Biochemist: The target is a DUF3788 domain-containing protein: MEWNEKFPKEKQPNYTDMADYIGGESKQLWLELFDYMDKSYKAKPKMTYSCCSMKPGWNVKFQKSGQSFGTLYPEEASFSVLIVISYKYDFVMENILDKLSPKMRVQYKNAGDYMKMGRWLMFTIMSKEDLDDYKILMSVKLTPKGNII

The starting binder is a nanobody: QVQLVETGGGLVQPGGSLRLSCTASGFTFSDYYMNWVRQAPGKGLEWLSLITGKLGIISYADSVKGRFTISRDNAKNTLYLQMNSLQPDDTAVYFCARMSGYTTDVSLRDKFHWGQGTQVTVSS

Backbone model:
Amino acid sequence: MEWNEKFPKEKQPNYTDMADYIGGESKQLWLELFDYMDKSYKAKPKMTYSCCSMKPGWNVKFQKSGQSFGTLYPEEASFSVLIVISYKYDFVMENILDKLSPKMRVQYKNAGDYMKMGRWLMFTIMSKEDLDDYKILMSVKLTPKGNII
Amino acid sequence: QVQLVETGGGLVQPGGSLRLSCTASGFTFSDYYMNWVRQAPGKGLEWLSLITGKLGIISYADSVKGRFTISRDNAKNTLYLQMNSLQPDDTAVYFCARMSGYTTDVSLRDKFHWGQGTQVTVSS
């Protein structure tokens, strides 16, 4: 059953429902991400509902100090991230490209424009490497607390 | 100085129930994901359940799903495990376990803090 069919706008899931829908090893990555957000940024999740898009249904947004870390979309056996990297971070991004996986470096170099504000990145997290790429992208927007991870 | 103290174990007949408690001290309880793990006689450790710190996201092993309920009271620094429909195969020492941080990196899993355990015996 599709995520937006199981939990339509009028039937908001709880966070356990989201984690259970993801399931498997990707559920563990989801739980690691939530712990990372709390410990590294003290960022709280916010559920929102999106209709009429490529990823309809309930999603999760994280932000801190005016910086958006993007939108997380639950999927079966994975989850996807949409994050926009402002052009003002282009110099910073060039200095950290070698820390990203080869796959993410290619995606970033090919990333499309988002409303003349920045580079649009939509990617699926299915591995620790994918999650680490996302952590690096967030660090461009806001320095994580301490030297954790 | 991290301490985890399990209580509530004992002898129970098949089909019975027990409620385990784990009292935590020496750290900010709500910042940490908490786990229940058991070790049956002559067997390895079996992970049972996890509950996240602030949001209360819950996960269960298939072997206990539907019979066991994990919960936490962050104001009392206490983790709970309600165990229903107990069977002889549930006989084990039950441990409360804290991770330093939740990670899928296996090299960091050895940094758990464990309680002393509490014995649960299910027998006629």

Structural biologist: Every structure and outcome here reflects a computed prediction of the interface, not a laboratory measurement.

Biochemist: Numbering each chain sequentially, we begin with T52K, K54I and L55N in CDR2. The binder's Thr52 grazes target Leu31, its Lys54 forms a salt bridge with target Asp38, and its Leu55 rests against target Tyr15, Phe34 and Pro45. Is this candidate predicted to bind less or more tightly?

Structural biologist: Far less tightly, with no reliable placement on the target. Removing both a charge pair and a hydrophobic contact could explain that.

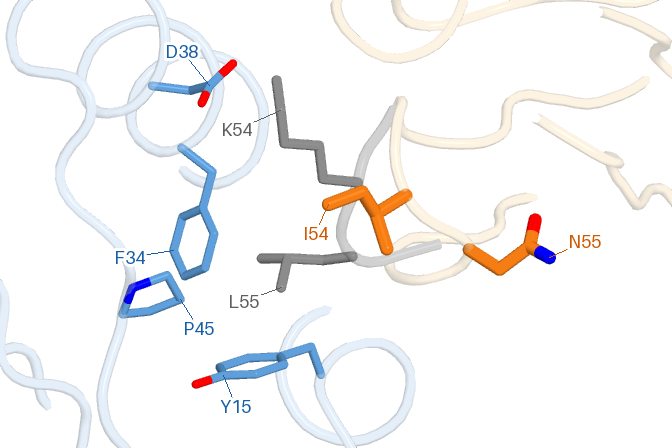
L55N and K54I overlaid on the parent pose near target Tyr15, Phe34, Asp38 and Pro45, with old side chains gray, new ones orange and target residues blue. In every panel, a dashed line is a polar contact in that particular model; the text counts only contacts that most of the models share.

Biochemist: Binder Tyr33, in CDR1, hydrogen-bonds to the backbone of target Leu31 and Asp35. Binder Ile57 touches target Tyr15, Leu31 and Phe34, while CDR3's Tyr102 meets target Gln28, Leu31, Glu32 and Asp35. How do Y33H, I57V and Y102M alter the interaction?

Structural biologist: The predicted interaction is greatly diminished, and the pose uncertain. All three side chains shrink, perhaps uncovering target Leu31.

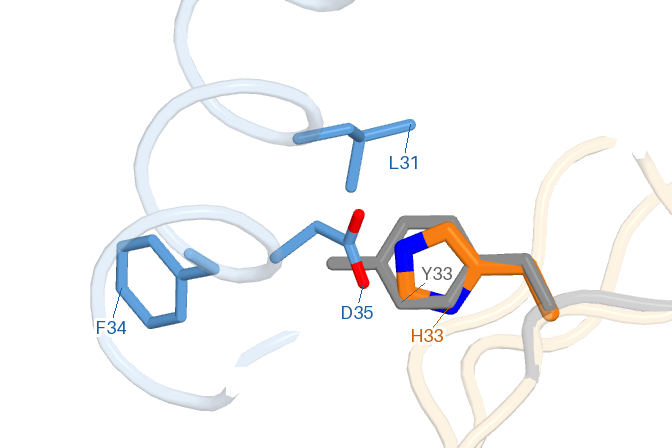
Y33H on the parent pose, with target Leu31, Phe34 and Asp35.

Biochemist: Is Y102F with T104R and D105N worth pursuing? Binder Tyr102 hydrogen-bonds to target Gln28, binder Thr104 touches target Gln28, Leu29 and Glu32, and binder Asp105 has no regular partner.

Structural biologist: No, predicted binding is far worse. No clear pose emerges, but losing two hydroxyls may cost hydrogen bonds.

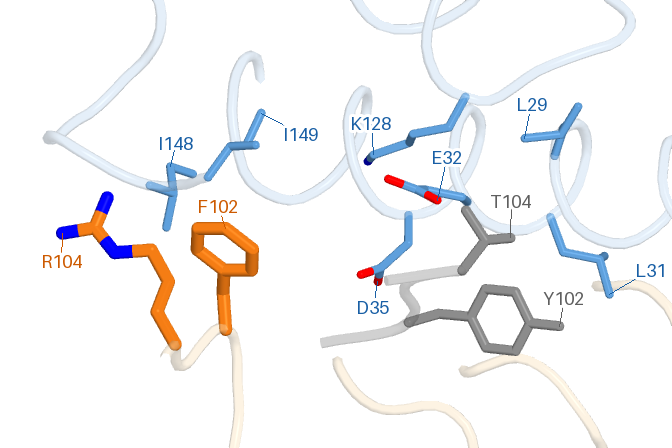
Y102F and T104R on the parent pose, near target Leu29, Leu31, Glu32 and Asp35.

Biochemist: T104S alone replaces that threonine, which hydrogen-bonds to target Glu32. Is binding weaker or stronger?

Structural biologist: Weaker in the prediction, with no dependable geometry. Serine keeps the hydroxyl, so threonine's methyl may help with packing or loop shape.

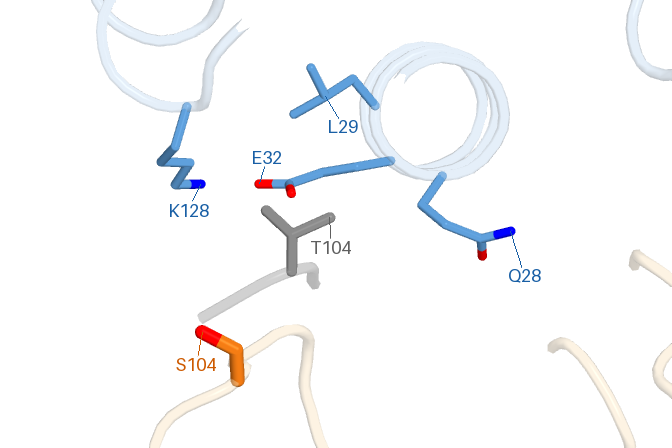
T104S on the parent pose, with target Gln28, Leu29, Glu32 and Lys128.

Biochemist: What do I57L and G101N do? Binder Ile57 sits against target Tyr15, Leu31 and Phe34, and binder Gly101 brushes target Asp35.

Structural biologist: They sharply weaken the modelled interaction and leave the pose unresolved. Altered branching or crowding where glycine sat could be responsible.

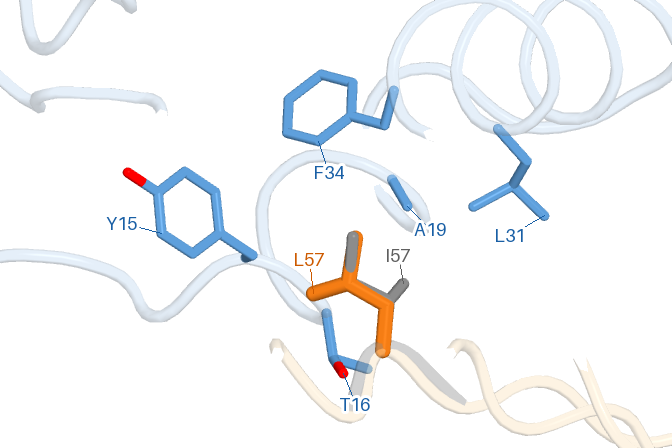
I57L on the parent pose, near target Tyr15, Leu31 and Phe34.

Biochemist: Binder Lys54 pairs with target Asp38, close to target Lys42. Is K54R worth keeping?

Structural biologist: No, it is expected to bind far worse, and it finds no convincing pose. The charge is preserved, so side-chain shape probably matters too.

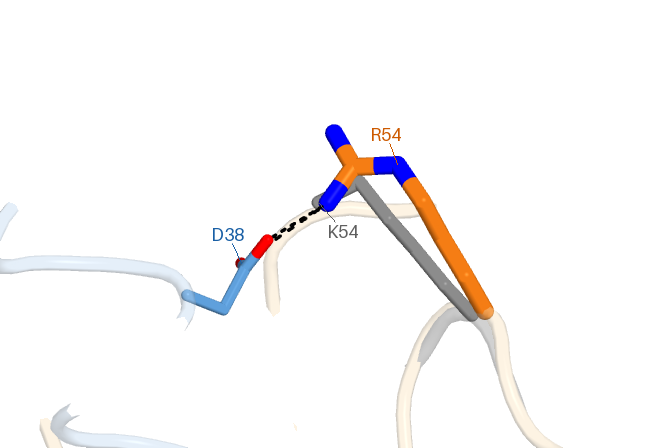
K54R with target Asp38.

Biochemist: In CDR3, Met99 makes no consistent contact and Ser100 just reaches target Lys39. Does a candidate with M99T and S100Y bind less or more tightly?

Structural biologist: More tightly, by prediction, so it becomes the parent sequence. Binder Tyr100 lies against target Lys39 and Ile149, while binder Thr99 has no steady partner. Binder Tyr33 loses its packing with target Leu31 and its bond to the target Asp35 backbone, and binder Asp31 no longer sits near the like-charged target Asp38. An aromatic ring suits lysine's hydrocarbon stem, a plausible source of the gain, though neither mutation appears alone.

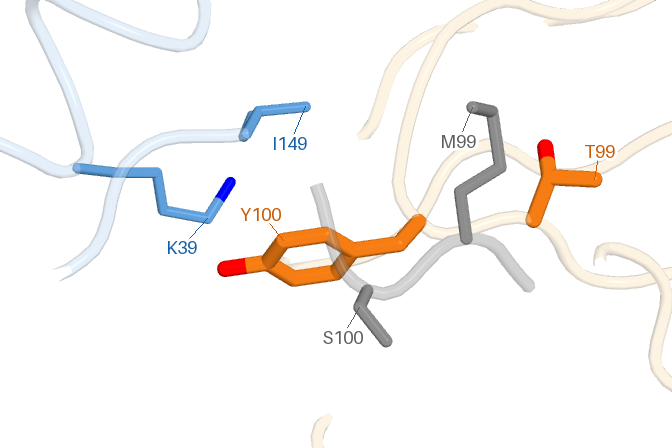
S100Y and M99T with target Lys39 and Ile149.

Biochemist: Now binder Lys54 meets target Asp38, binder Leu55 meets target Phe34 and Pro45, and binder Tyr102 meets target Gln28 and Leu31. How do K54R, L55M and Y102W affect the interaction?

Structural biologist: Computed binding falls steeply, without a trustworthy pose. K54R is already unfavorable alone, but the others may contribute.

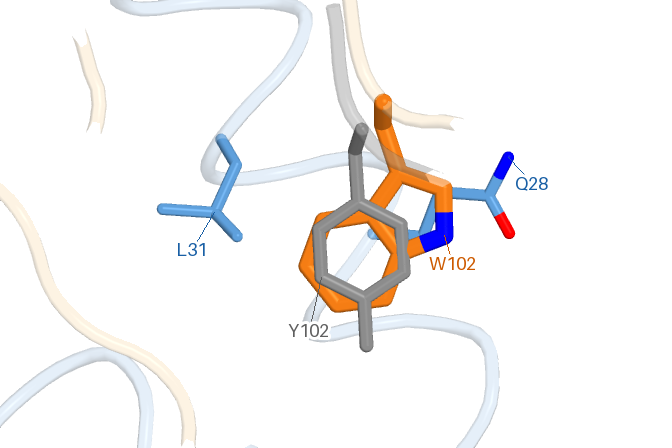
Y102W with target Gln28 and Leu31.

Biochemist: Binder Ile58 makes a backbone hydrogen bond to target Thr16. Is I58L worth pursuing?

Structural biologist: Yes, predicted binding improves, and this is the new parent sequence. Leucine keeps the bond and also leans on target Thr16, although binder Ile57 loses contact with target Phe34. Leucine's branching may fit here better, but its added contact does not recur consistently.

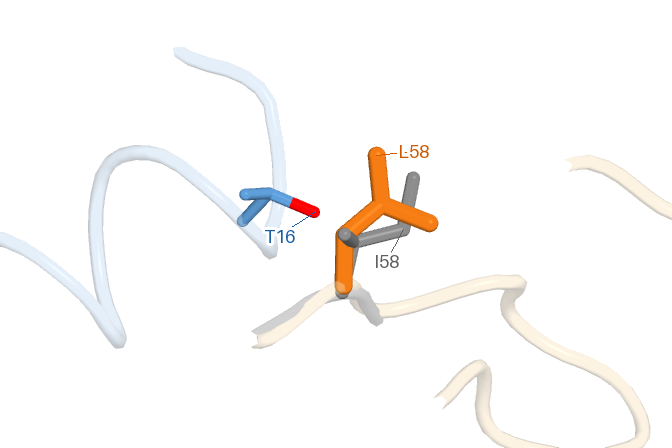
I58L with target Thr16.

Biochemist: Binder Gly56 skims target Thr16, binder Gly101 skims target Asp35, and binder Thr103 has no lasting contact. With G56Y, G101S and T103I, is binding weaker or stronger?

Structural biologist: Stronger, as modelled, and all three join the parent sequence. Their own contacts hardly change, but binder Tyr100 gains a backbone hydrogen bond to target Lys39. Replacing flexible glycines might steady the loops; the contacts don't reveal which mutation matters.

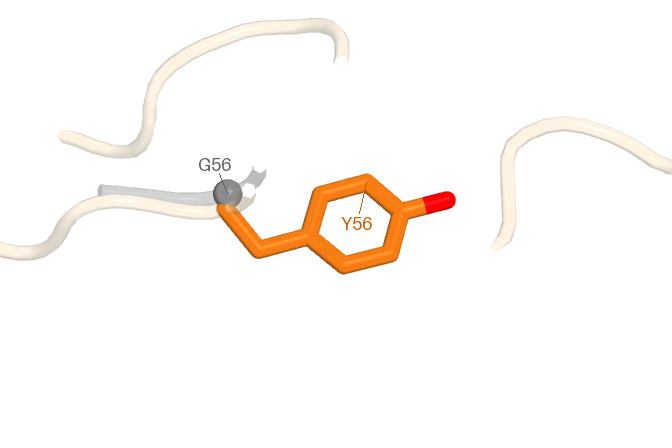
G56Y, with no target residue near enough to draw.

Biochemist: Binder Leu58 bonds through its backbone to target Thr16, and binder Tyr100 holds target Lys39. What is the effect of L58F with Y100W?

Structural biologist: The predicted interaction is much diminished. Tryptophan retains the contacts with target Lys39. Phenylalanine touches target Thr16, but its backbone bond goes to target Lys27. Binder Asp31 and Thr52 gain contacts, while binder Tyr33 loses a hydrogen bond to target Asp35. The extra bulk may shift the whole binder.

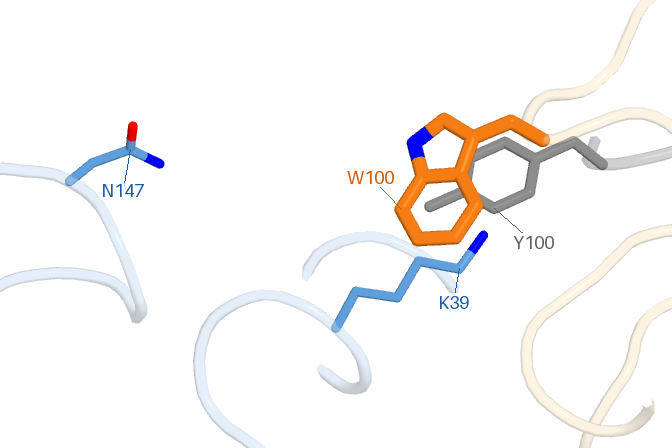
Y100W with target Lys39 and Asn147.

Biochemist: Binder Tyr102 covers target Gln28 and Leu31. Is Y102S worth taking forward?

Structural biologist: No, expected binding is far worse. Serine hydrogen-bonds to target Gln28 and still touches target Leu31, and backbone bonds appear elsewhere, but binder Tyr33 loses its bond to target Asp35. The new bonds apparently cannot replace the ring.

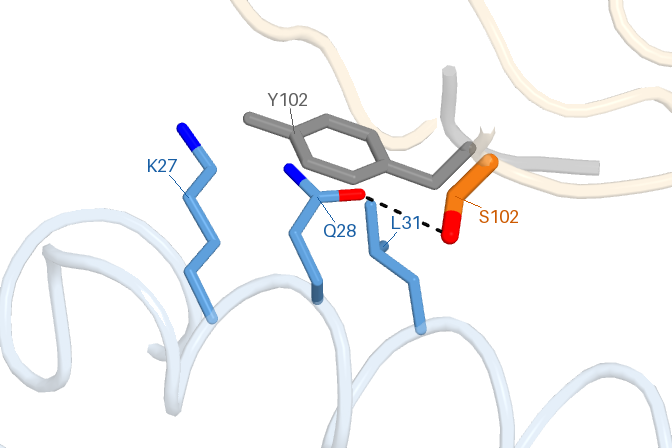
Y102S with target Lys27, Gln28 and Leu31.

Biochemist: Binder Ile57 touches target Tyr15 and shares target Leu31 with binder Tyr102. Do I57L and Y102F loosen or tighten binding?

Structural biologist: They are predicted to loosen it greatly, leaving the placement unclear. The fit around target Leu31 may be exacting, though I cannot separate the two mutations.

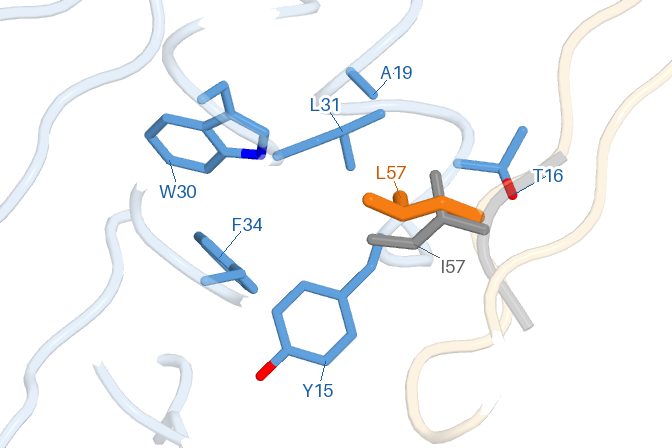
I57L on the parent pose, near target Tyr15, Trp30, Leu31 and Phe34.

Biochemist: Binder Tyr33, Leu58 and Ser59 hydrogen-bond to target Asp35, Thr16 and Lys27, respectively. How do Y33R, L58N and S59Y alter the interaction?

Structural biologist: It is far weaker in the prediction, with no settled arrangement. Arginine could in principle pair with target Asp35, but losing one ring and adding another at a small site may outweigh that.

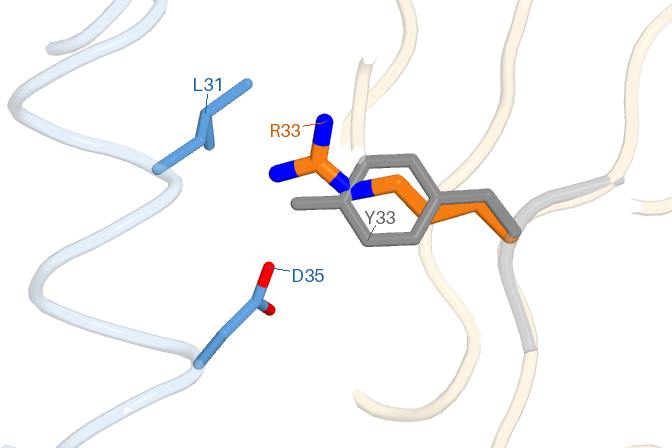
Y33R on the parent pose, with target Leu31 and Asp35.

Biochemist: Y102V puts a branched hydrophobic residue where tyrosine meets target Gln28 and Leu31. Is it worth pursuing?

Structural biologist: No, computed binding is far worse. Valine touches both, but binder Tyr33 again loses its bond to target Asp35. Hydrophobicity alone seems insufficient.

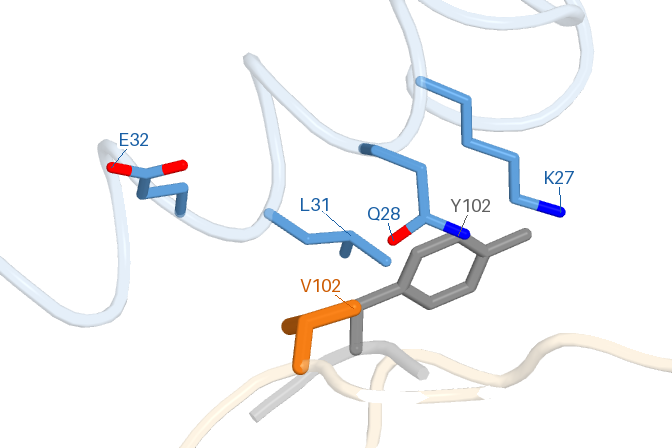
Y102V with target Lys27, Gln28, Leu31 and Glu32.

Biochemist: Y102W alone enlarges the ring lying on target Gln28 and Leu31. Does it bind less or more tightly than the parent sequence?

Structural biologist: Far less tightly, the prediction says. Tryptophan keeps both contacts and adds target Lys27, so the contacts don't explain the loss. With smaller residues also disfavored, I infer that tyrosine's particular shape matters.

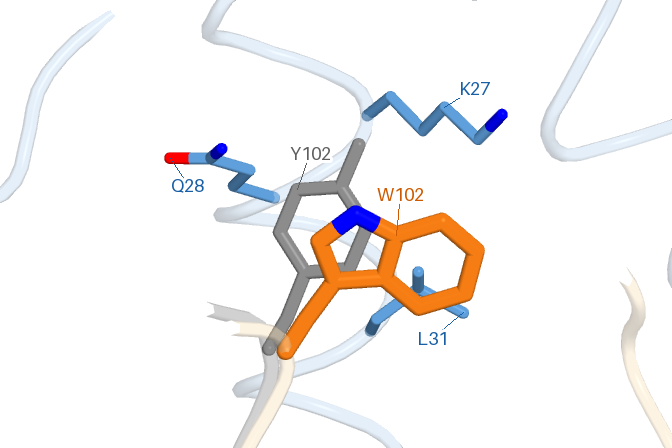
Y102W with target Lys27, Gln28 and Leu31.

Biochemist: Which candidate is best overall?

Structural biologist: The one carrying G56Y, I58L, M99T, S100Y, G101S and T103I. It is predicted to bind far better than the start, with moderate confidence in its interface.

Its sequence is: QVQLVETGGGLVQPGGSLRLSCTASGFTFSDYYMNWVRQAPGKGLEWLSLITGKLYILSYADSVKGRFTISRDNAKNTLYLQMNSLQPDDTAVYFCARTYSYITDVSLRDKFHWGQGTQVTVSS

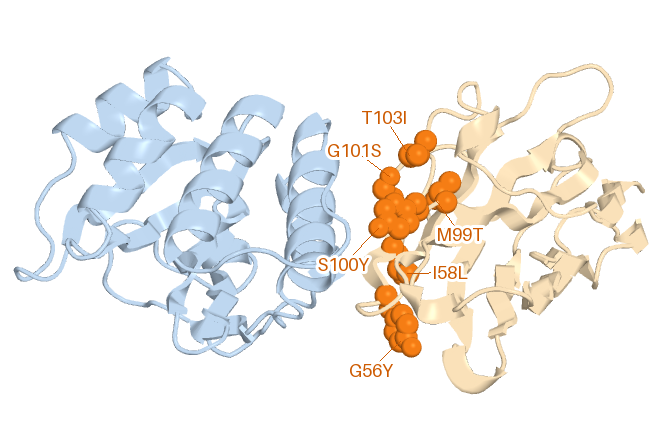
The final complex, with the target pale blue, the binder pale orange and the mutated side chains as orange spheres.

Biochemist: What does this target want from a binder?

Structural biologist: On this largely helical surface, the predictions favor aliphatic binder residues, Leu55 and Ile57, against the target's hydrophobic patch of Tyr15, Leu31, Phe34 and Pro45. They favor binder tyrosines around it: Tyr33 on target Asp35, Tyr100 along target Lys39, and Tyr102 over target Gln28 and Leu31. Polar links run from binder Lys54 to target Asp38, binder Ser59 to target Lys27, and the binder's Leu58 backbone to target Thr16.

They disfavor serine, valine or tryptophan at binder position 102 and, in the starting sequence, even the conservative K54R and T104S. Changes at binder positions 33, 55, 57 and 59 also fare badly, though that evidence comes only from combinations. The predicted gains come from keeping the main contact residues and altering side chains that touch the target lightly or not at all.